Researcher: The target is bacterial shikimate kinase: MANNIFLIGFSGSGKSSVGKKLAKYLNYNFLDTDRIIEKTTSLSIDETISTKGEKEFRNIETQVLSKIDFSQNNVISTGGGLPTEKDNIRIMKSNGSIIWLKASIDSIYDRLKNSKEIRPLIGNHIEKENIESLYNSRQSVYNIADVSIDTDNKNLDEITKELINKNER

The starting binder is: SQRELAKLLLKLAKALKRARKQKDKLFFVELLEMVVESLPSSEEFEQIRRKFAKLRFAVRKEKSDEKIDETLDEFIEAVEEFLAQ

In silico complex, binder last:
Amino acid sequence: MANNIFLIGFSGSGKSSVGKKLAKYLNYNFLDTDRIIEKTTSLSIDETISTKGEKEFRNIETQVLSKIDFSQNNVISTGGGLPTEKDNIRIMKSNGSIIWLKASIDSIYDRLKNSKEIRPLIGNHIEKENIESLYNSRQSVYNIADVSIDTDNKNLDEITKELINKNER
Amino acid sequence: SQRELAKLLLKLAKALKRARKQKDKLFFVELLEMVVESLPSSEEFEQIRRKFAKLRFAVRKEKSDEKIDETLDEFIEAVEEFLAQ
């Protein structure tokens, strides 16, 4: 039986970098749904959304996901918004394991607090709690994952080894 | 609320407009992205999403300051139009 591994999480969580390394270790194909969309449409993700709208982008995203050859062994990096669609969740759960790469907001907040250039630009009314609430609300979408890996303060090798270890369980 | 999210978009967009370094522009794009992704997928936010995608592309591809300002002004206008309702 073929093994398919879906990586979900924020765009800054390192899905593509971790995914490429994991695929190499497992001798699996590496696929990135956003790259496949760009190749299919001949547009960047941003151009696709700006010209066709988000609803059409989500339709294209689902079509791309549904056409992956799951009879092969794949590591699949997904777009950050892909798990917001019920059809995409169903396709992933039906065909493989879903791993959430959890990236913390701490680096964002460190820049807000410590950057001489950023602090004056922000002003008085952008508080950590407001940004943290939005971040956590988006992250709750990823709770559909089978497994999560905390990526904070870990290099690529450490994350990949943790993924390999959890996948064997 | 949706109105509070739109006000936050304006604050972040205006901060982006004042940013000079590419790394700082990208930081504000990332924050804007988090807020935009928190908006409902309804049609009333469609223009905000389309204008954000153009802005993000311009910043990520390091287009001219004039092009970035143009996409940024269009994004701000879309947010202000929502707030005026």

Modeller: All structures and binding changes here are computed predictions, not measurements.

Researcher: The first step is F27W+E33S+S38Y. Binder F27 rests against target I108, R111, L112 and I118, while E33 and S38 only graze target S11 and L134, respectively. Is this variant predicted to bind less well?

Modeller: Yes, far less well, so the starting design remains our template, the best so far. The variant cannot be placed reliably. Tryptophan may overfill the site of F27, but no single mutation can be blamed.

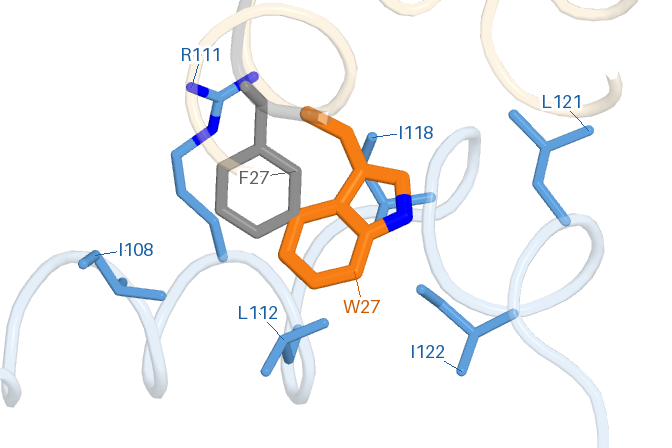
F27W overlaid on the template's pose near target I108, R111, L112 and I118, with the old side chain gray, the new orange and target residues blue. These views use one predicted model apiece and draw its polar contacts as dashes; the text counts only contacts that most of the models share.

Researcher: Binder A19, in a loop, brushes target L121. Would A19S push affinity up or down?

Modeller: Neither, the prediction suggests, and the template stays. Serine also just brushes L121, so either small side chain seems to fit.

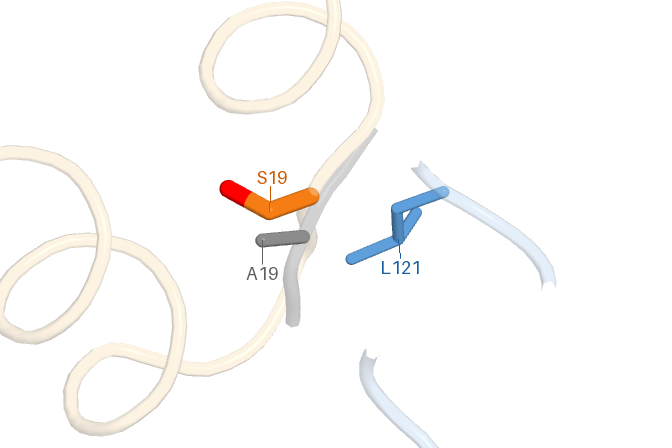
A19S beside target L121.

Researcher: What is expected of R18L+E30K+A53L? Binder R18 lies against target L121 and hydrogen-bonds to its backbone, E30 grazes target I108, and A53 nestles against target D46, I49 and S50.

Modeller: Binding is likely impaired relative to the template. With no dependable pose, the cause is open: leucine cannot make arginine's hydrogen bond, and might be too bulky at position 53.

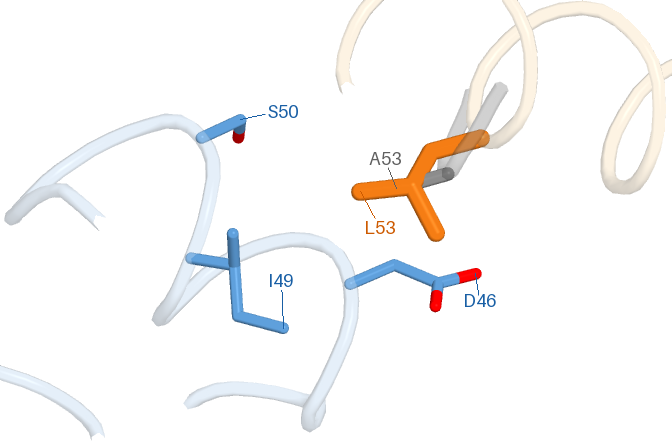
A53L beside target D46, I49 and S50.

Researcher: E37, on the binder's second helix, forms a salt bridge with target R138. Can E37F be regarded as beneficial?

Modeller: Yes, the predicted gain is large, and this becomes the template. The ring touches target G81, T84, R138 and V141, while binder E33 takes over the salt bridge. Phenylalanine probably buries surface that glutamate leaves uncovered.

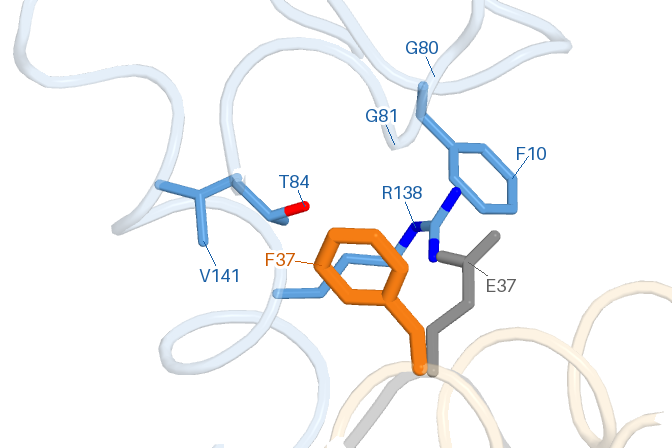
E37F among target G81, T84, R138 and V141.

Researcher: Binder M34 sits against target F10, L134 and Y135. Characterise the effect of M34E.

Modeller: Unfavourable: modelled binding suffers. Glutamate keeps target F10 and L134 and pairs with R138, but leaves Y135. The salt bridge probably cannot repay the cost of putting a charge in a hydrophobic patch.

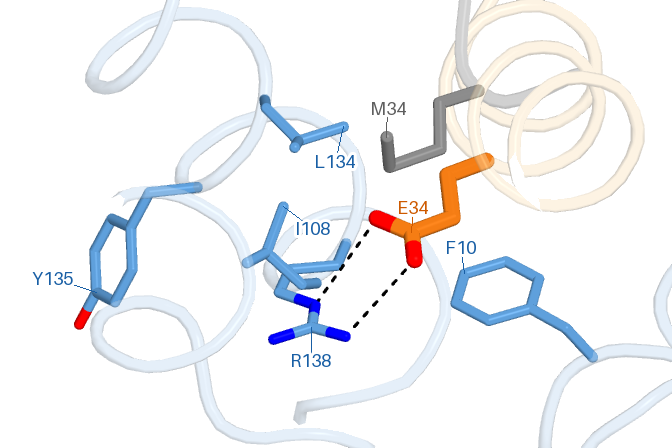
M34E near target F10, L134, Y135 and R138.

Researcher: Binder F28 contacts target I118, L121 and I122. How would F28Y change engagement?

Modeller: It greatly weakens predicted engagement. Tyrosine hydrogen-bonds to target S115 and keeps I118, but loses L121 and I122. Satisfying the hydroxyl may draw the ring away from its nonpolar partners.

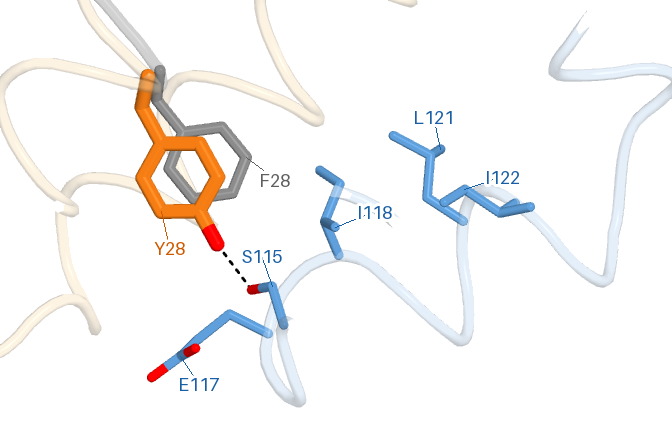
F28Y near target S115, I118, L121 and I122.

Researcher: Binder D24 makes a salt bridge with target R111 and touches I118. Does D24Y bind less well than the template?

Modeller: Yes, less well in the prediction. Tyrosine keeps target I118 and hydrogen-bonds to E117, apparently a poor exchange for the charge pair with R111.

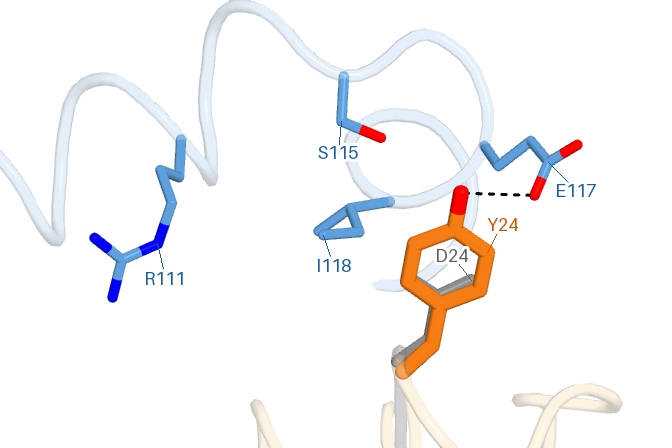
D24Y near target R111, E117 and I118.

Researcher: Back at binder M34, against target F10, L134 and Y135, would M34R move affinity up or down?

Modeller: Sharply down, as computed. Of those contacts, only F10 survives. Both charges fare worse than methionine, suggesting that this patch wants a nonpolar side chain.

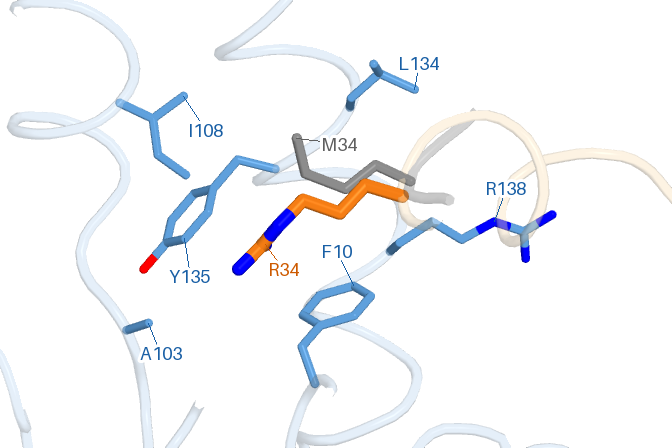
M34R near target F10, L134, Y135 and R138.

Researcher: Binder V35 leans on target L134. Report the expected outcome of V35I.

Modeller: Binding is likely impaired. Isoleucine still meets L134, but binder E33 loses its salt bridge and binder F37 loses target T84. The extra bulk may nudge the helix.

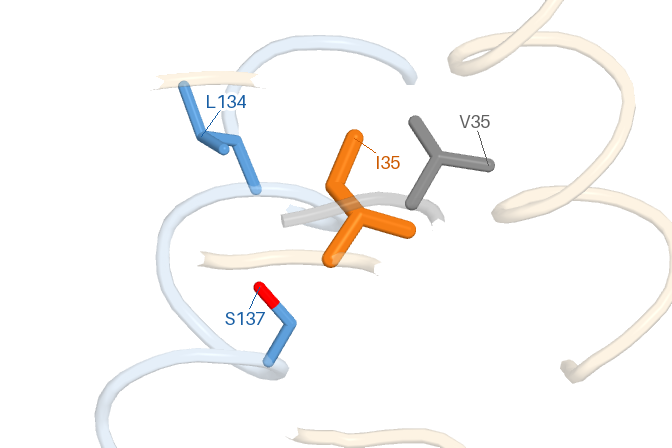
V35I beside target L134 and S137.

Researcher: F57, on the binder's third helix, covers target S44, D46 and E47, and its backbone hydrogen-bonds to D46. Would F57G benefit engagement?

Modeller: Yes, it is predicted to help, and joins E37F in the template. Glycine hardly reaches D46, but binder K61 gains a salt bridge with target E47. Removing the ring may open this acidic surface to lysine.

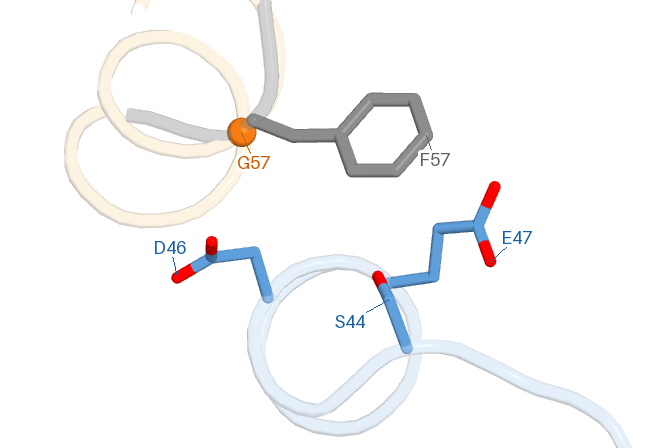
F57G beside target S44, D46 and E47.

Researcher: Characterise K25V+R50K+R60E. Binder K25 has no lasting contact, R50 hydrogen-bonds to the backbone of target S50 and T51, and R60 pairs with target D46.

Modeller: Very unfavourable: predicted binding suffers badly, and no trustworthy pose emerges. Glutamate could repel D46, and lysine may not reproduce arginine's hydrogen bonds, but these effects cannot be separated.

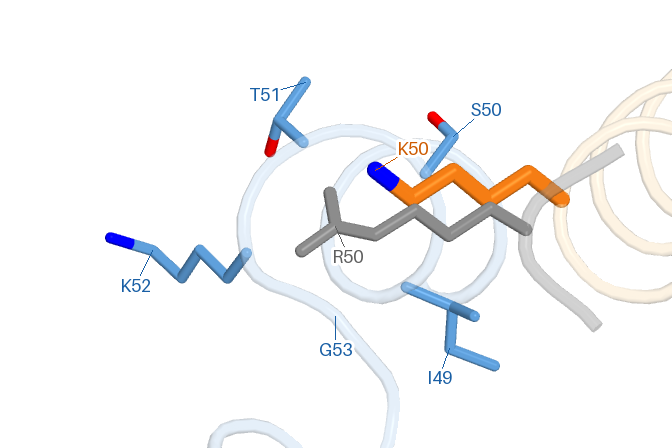
R50K near target S50, T51 and K52.

Researcher: Binder E46 now only skims target G53 and E54. How would E46H alter engagement?

Modeller: It weakens modelled engagement. Histidine finds no stable partner, and binder F37 loses target T84. The local contacts do not really explain the decline.

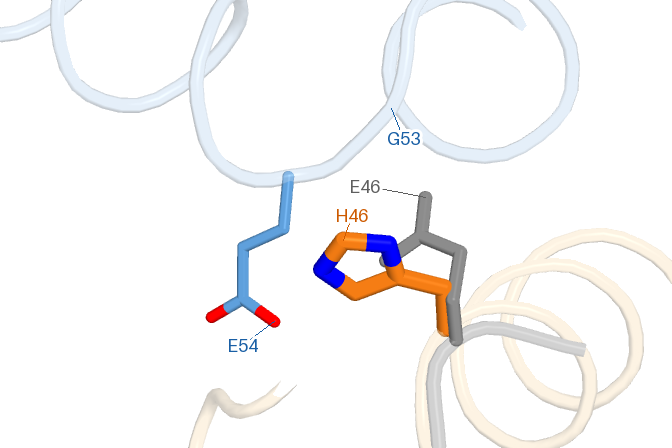
E46H near target G53 and E54.

Researcher: Binder R18 rests on target L121, S38 grazes target L134, and R49 forms a salt bridge with target E54. Does R18K+S38L+R49H bind less well than the template?

Modeller: No, it is predicted to bind better, and becomes the template. Lysine keeps L121, leucine settles against target L134 and S137, and histidine lies against E54. Binder E46 also regains a hydrogen bond to the E54 backbone. Added nonpolar contact may help, though the credit belongs to the set.

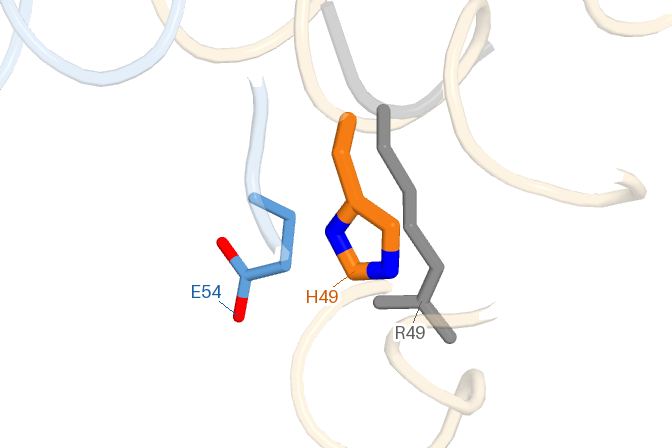
R49H beside target E54.

Researcher: In this template, binder M34 touches target F10, L134, Y135 and R138. Does M34E push affinity up or down here?

Modeller: Down again, by prediction. Glutamate keeps F10 and forms the R138 salt bridge but loses L134 and Y135, supporting the idea that hydrophobic contact matters more here.

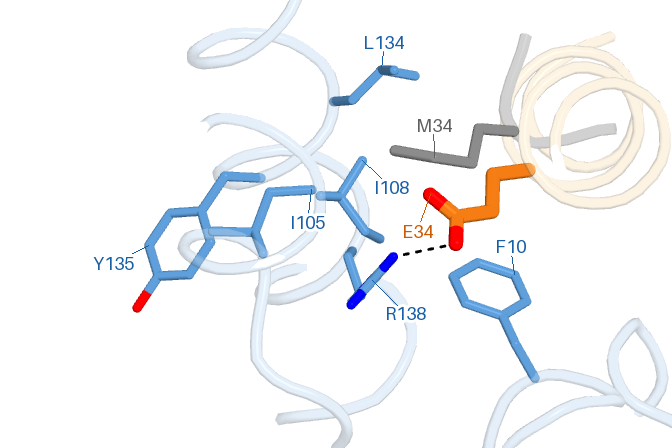
M34E among target F10, L134, Y135 and R138.

Researcher: Binder E30 makes only glancing contact with target I108. What outcome is expected for E30F?

Modeller: Binding is likely much impaired. The ring reaches target I105 and Y109, but the binder shifts, losing contacts with target E117, H125 and I126. Accommodating the ring seems to unseat the first helix and its adjoining loop.

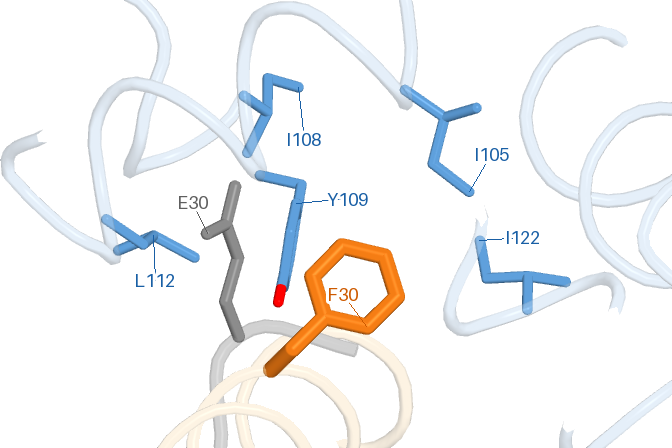
E30F near target I105, I108 and Y109.

Researcher: Binder K54 just reaches target S50. Can K54V be considered beneficial?

Modeller: No, it is predicted to be detrimental. Valine brushes S50 much as lysine does, which leaves the cause unclear. Elsewhere, binder M34 loses target Y135, and binder R50 loses a hydrogen bond to the backbone of target K52.

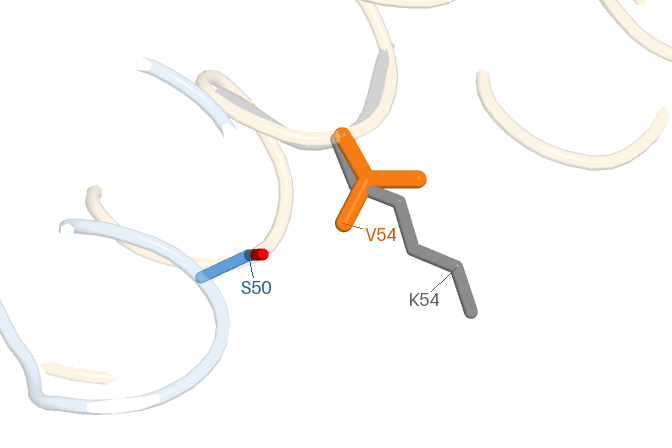
K54V beside target S50.

Researcher: Binder R56 lies against target D46 in a salt bridge. Characterise the effect of R56Y.

Modeller: Strongly unfavourable: computed binding falls steeply, and the pose is uncertain. Losing the positive charge facing D46 is a plausible cause.

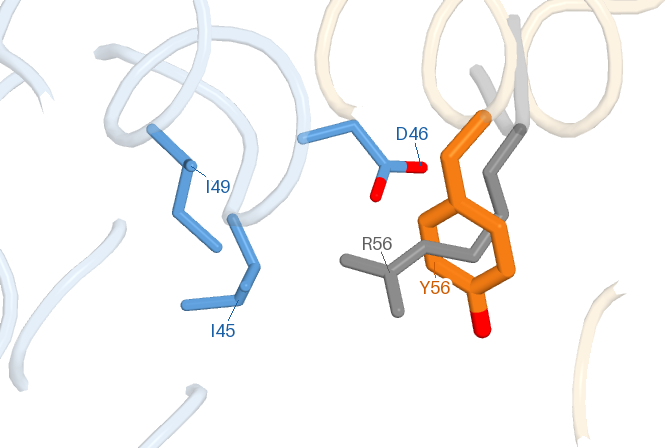
R56Y overlaid on the template's pose near target I45, D46 and I49.

Researcher: Which design comes out best overall?

Modeller: The one carrying R18K+E37F+S38L+R49H+F57G, predicted to bind far better than the start, with a confidently modelled interface: SQRELAKLLLKLAKALKKARKQKDKLFFVELLEMVVFLLPSSEEFEQIHRKFAKLRGAVRKEKSDEKIDETLDEFIEAVEEFLAQ

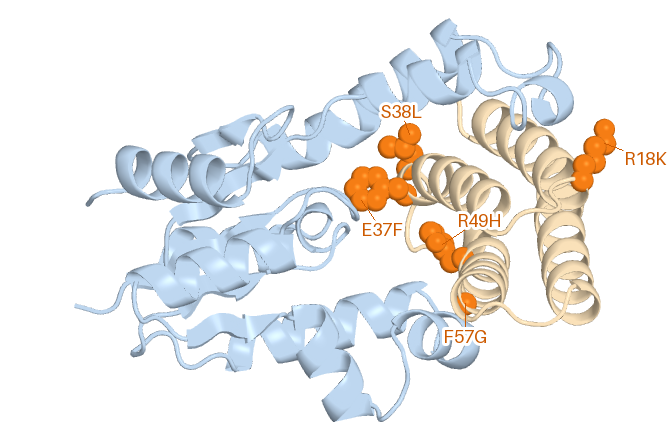
The final complex, with the target pale blue, the binder pale orange and the mutated side chains as orange spheres.

Researcher: What does this target want from a binder?

Modeller: The predictions favour a hydrophobic face on the binder's second helix: F27 and F28 against the target surface around I118, M34 against target F10, L134 and Y135, and V35 on target L134. An aromatic ring at binder 37, reaching target T84 and V141, gives the largest predicted gain. Binder L38 extends this face, though its benefit appears only together with K18 and H49. The first helix adds contacts with target L121 and I126.

Around that face, they favour complementary polar groups: binder D24 opposite target R111, binder R56 and R60 opposite target D46, and binder R50 along the backbone of target S50 to K52. Glycine at binder 57 seems to let K61 reach target E47.

They argue against a charge at binder 34, a hydroxyl on the ring at 28, extra bulk at 30 or 35, and trading the salt bridges at 24 or 56 for tyrosine. Even lightly touching positions, such as binder 46 and 54, are not necessarily free to change.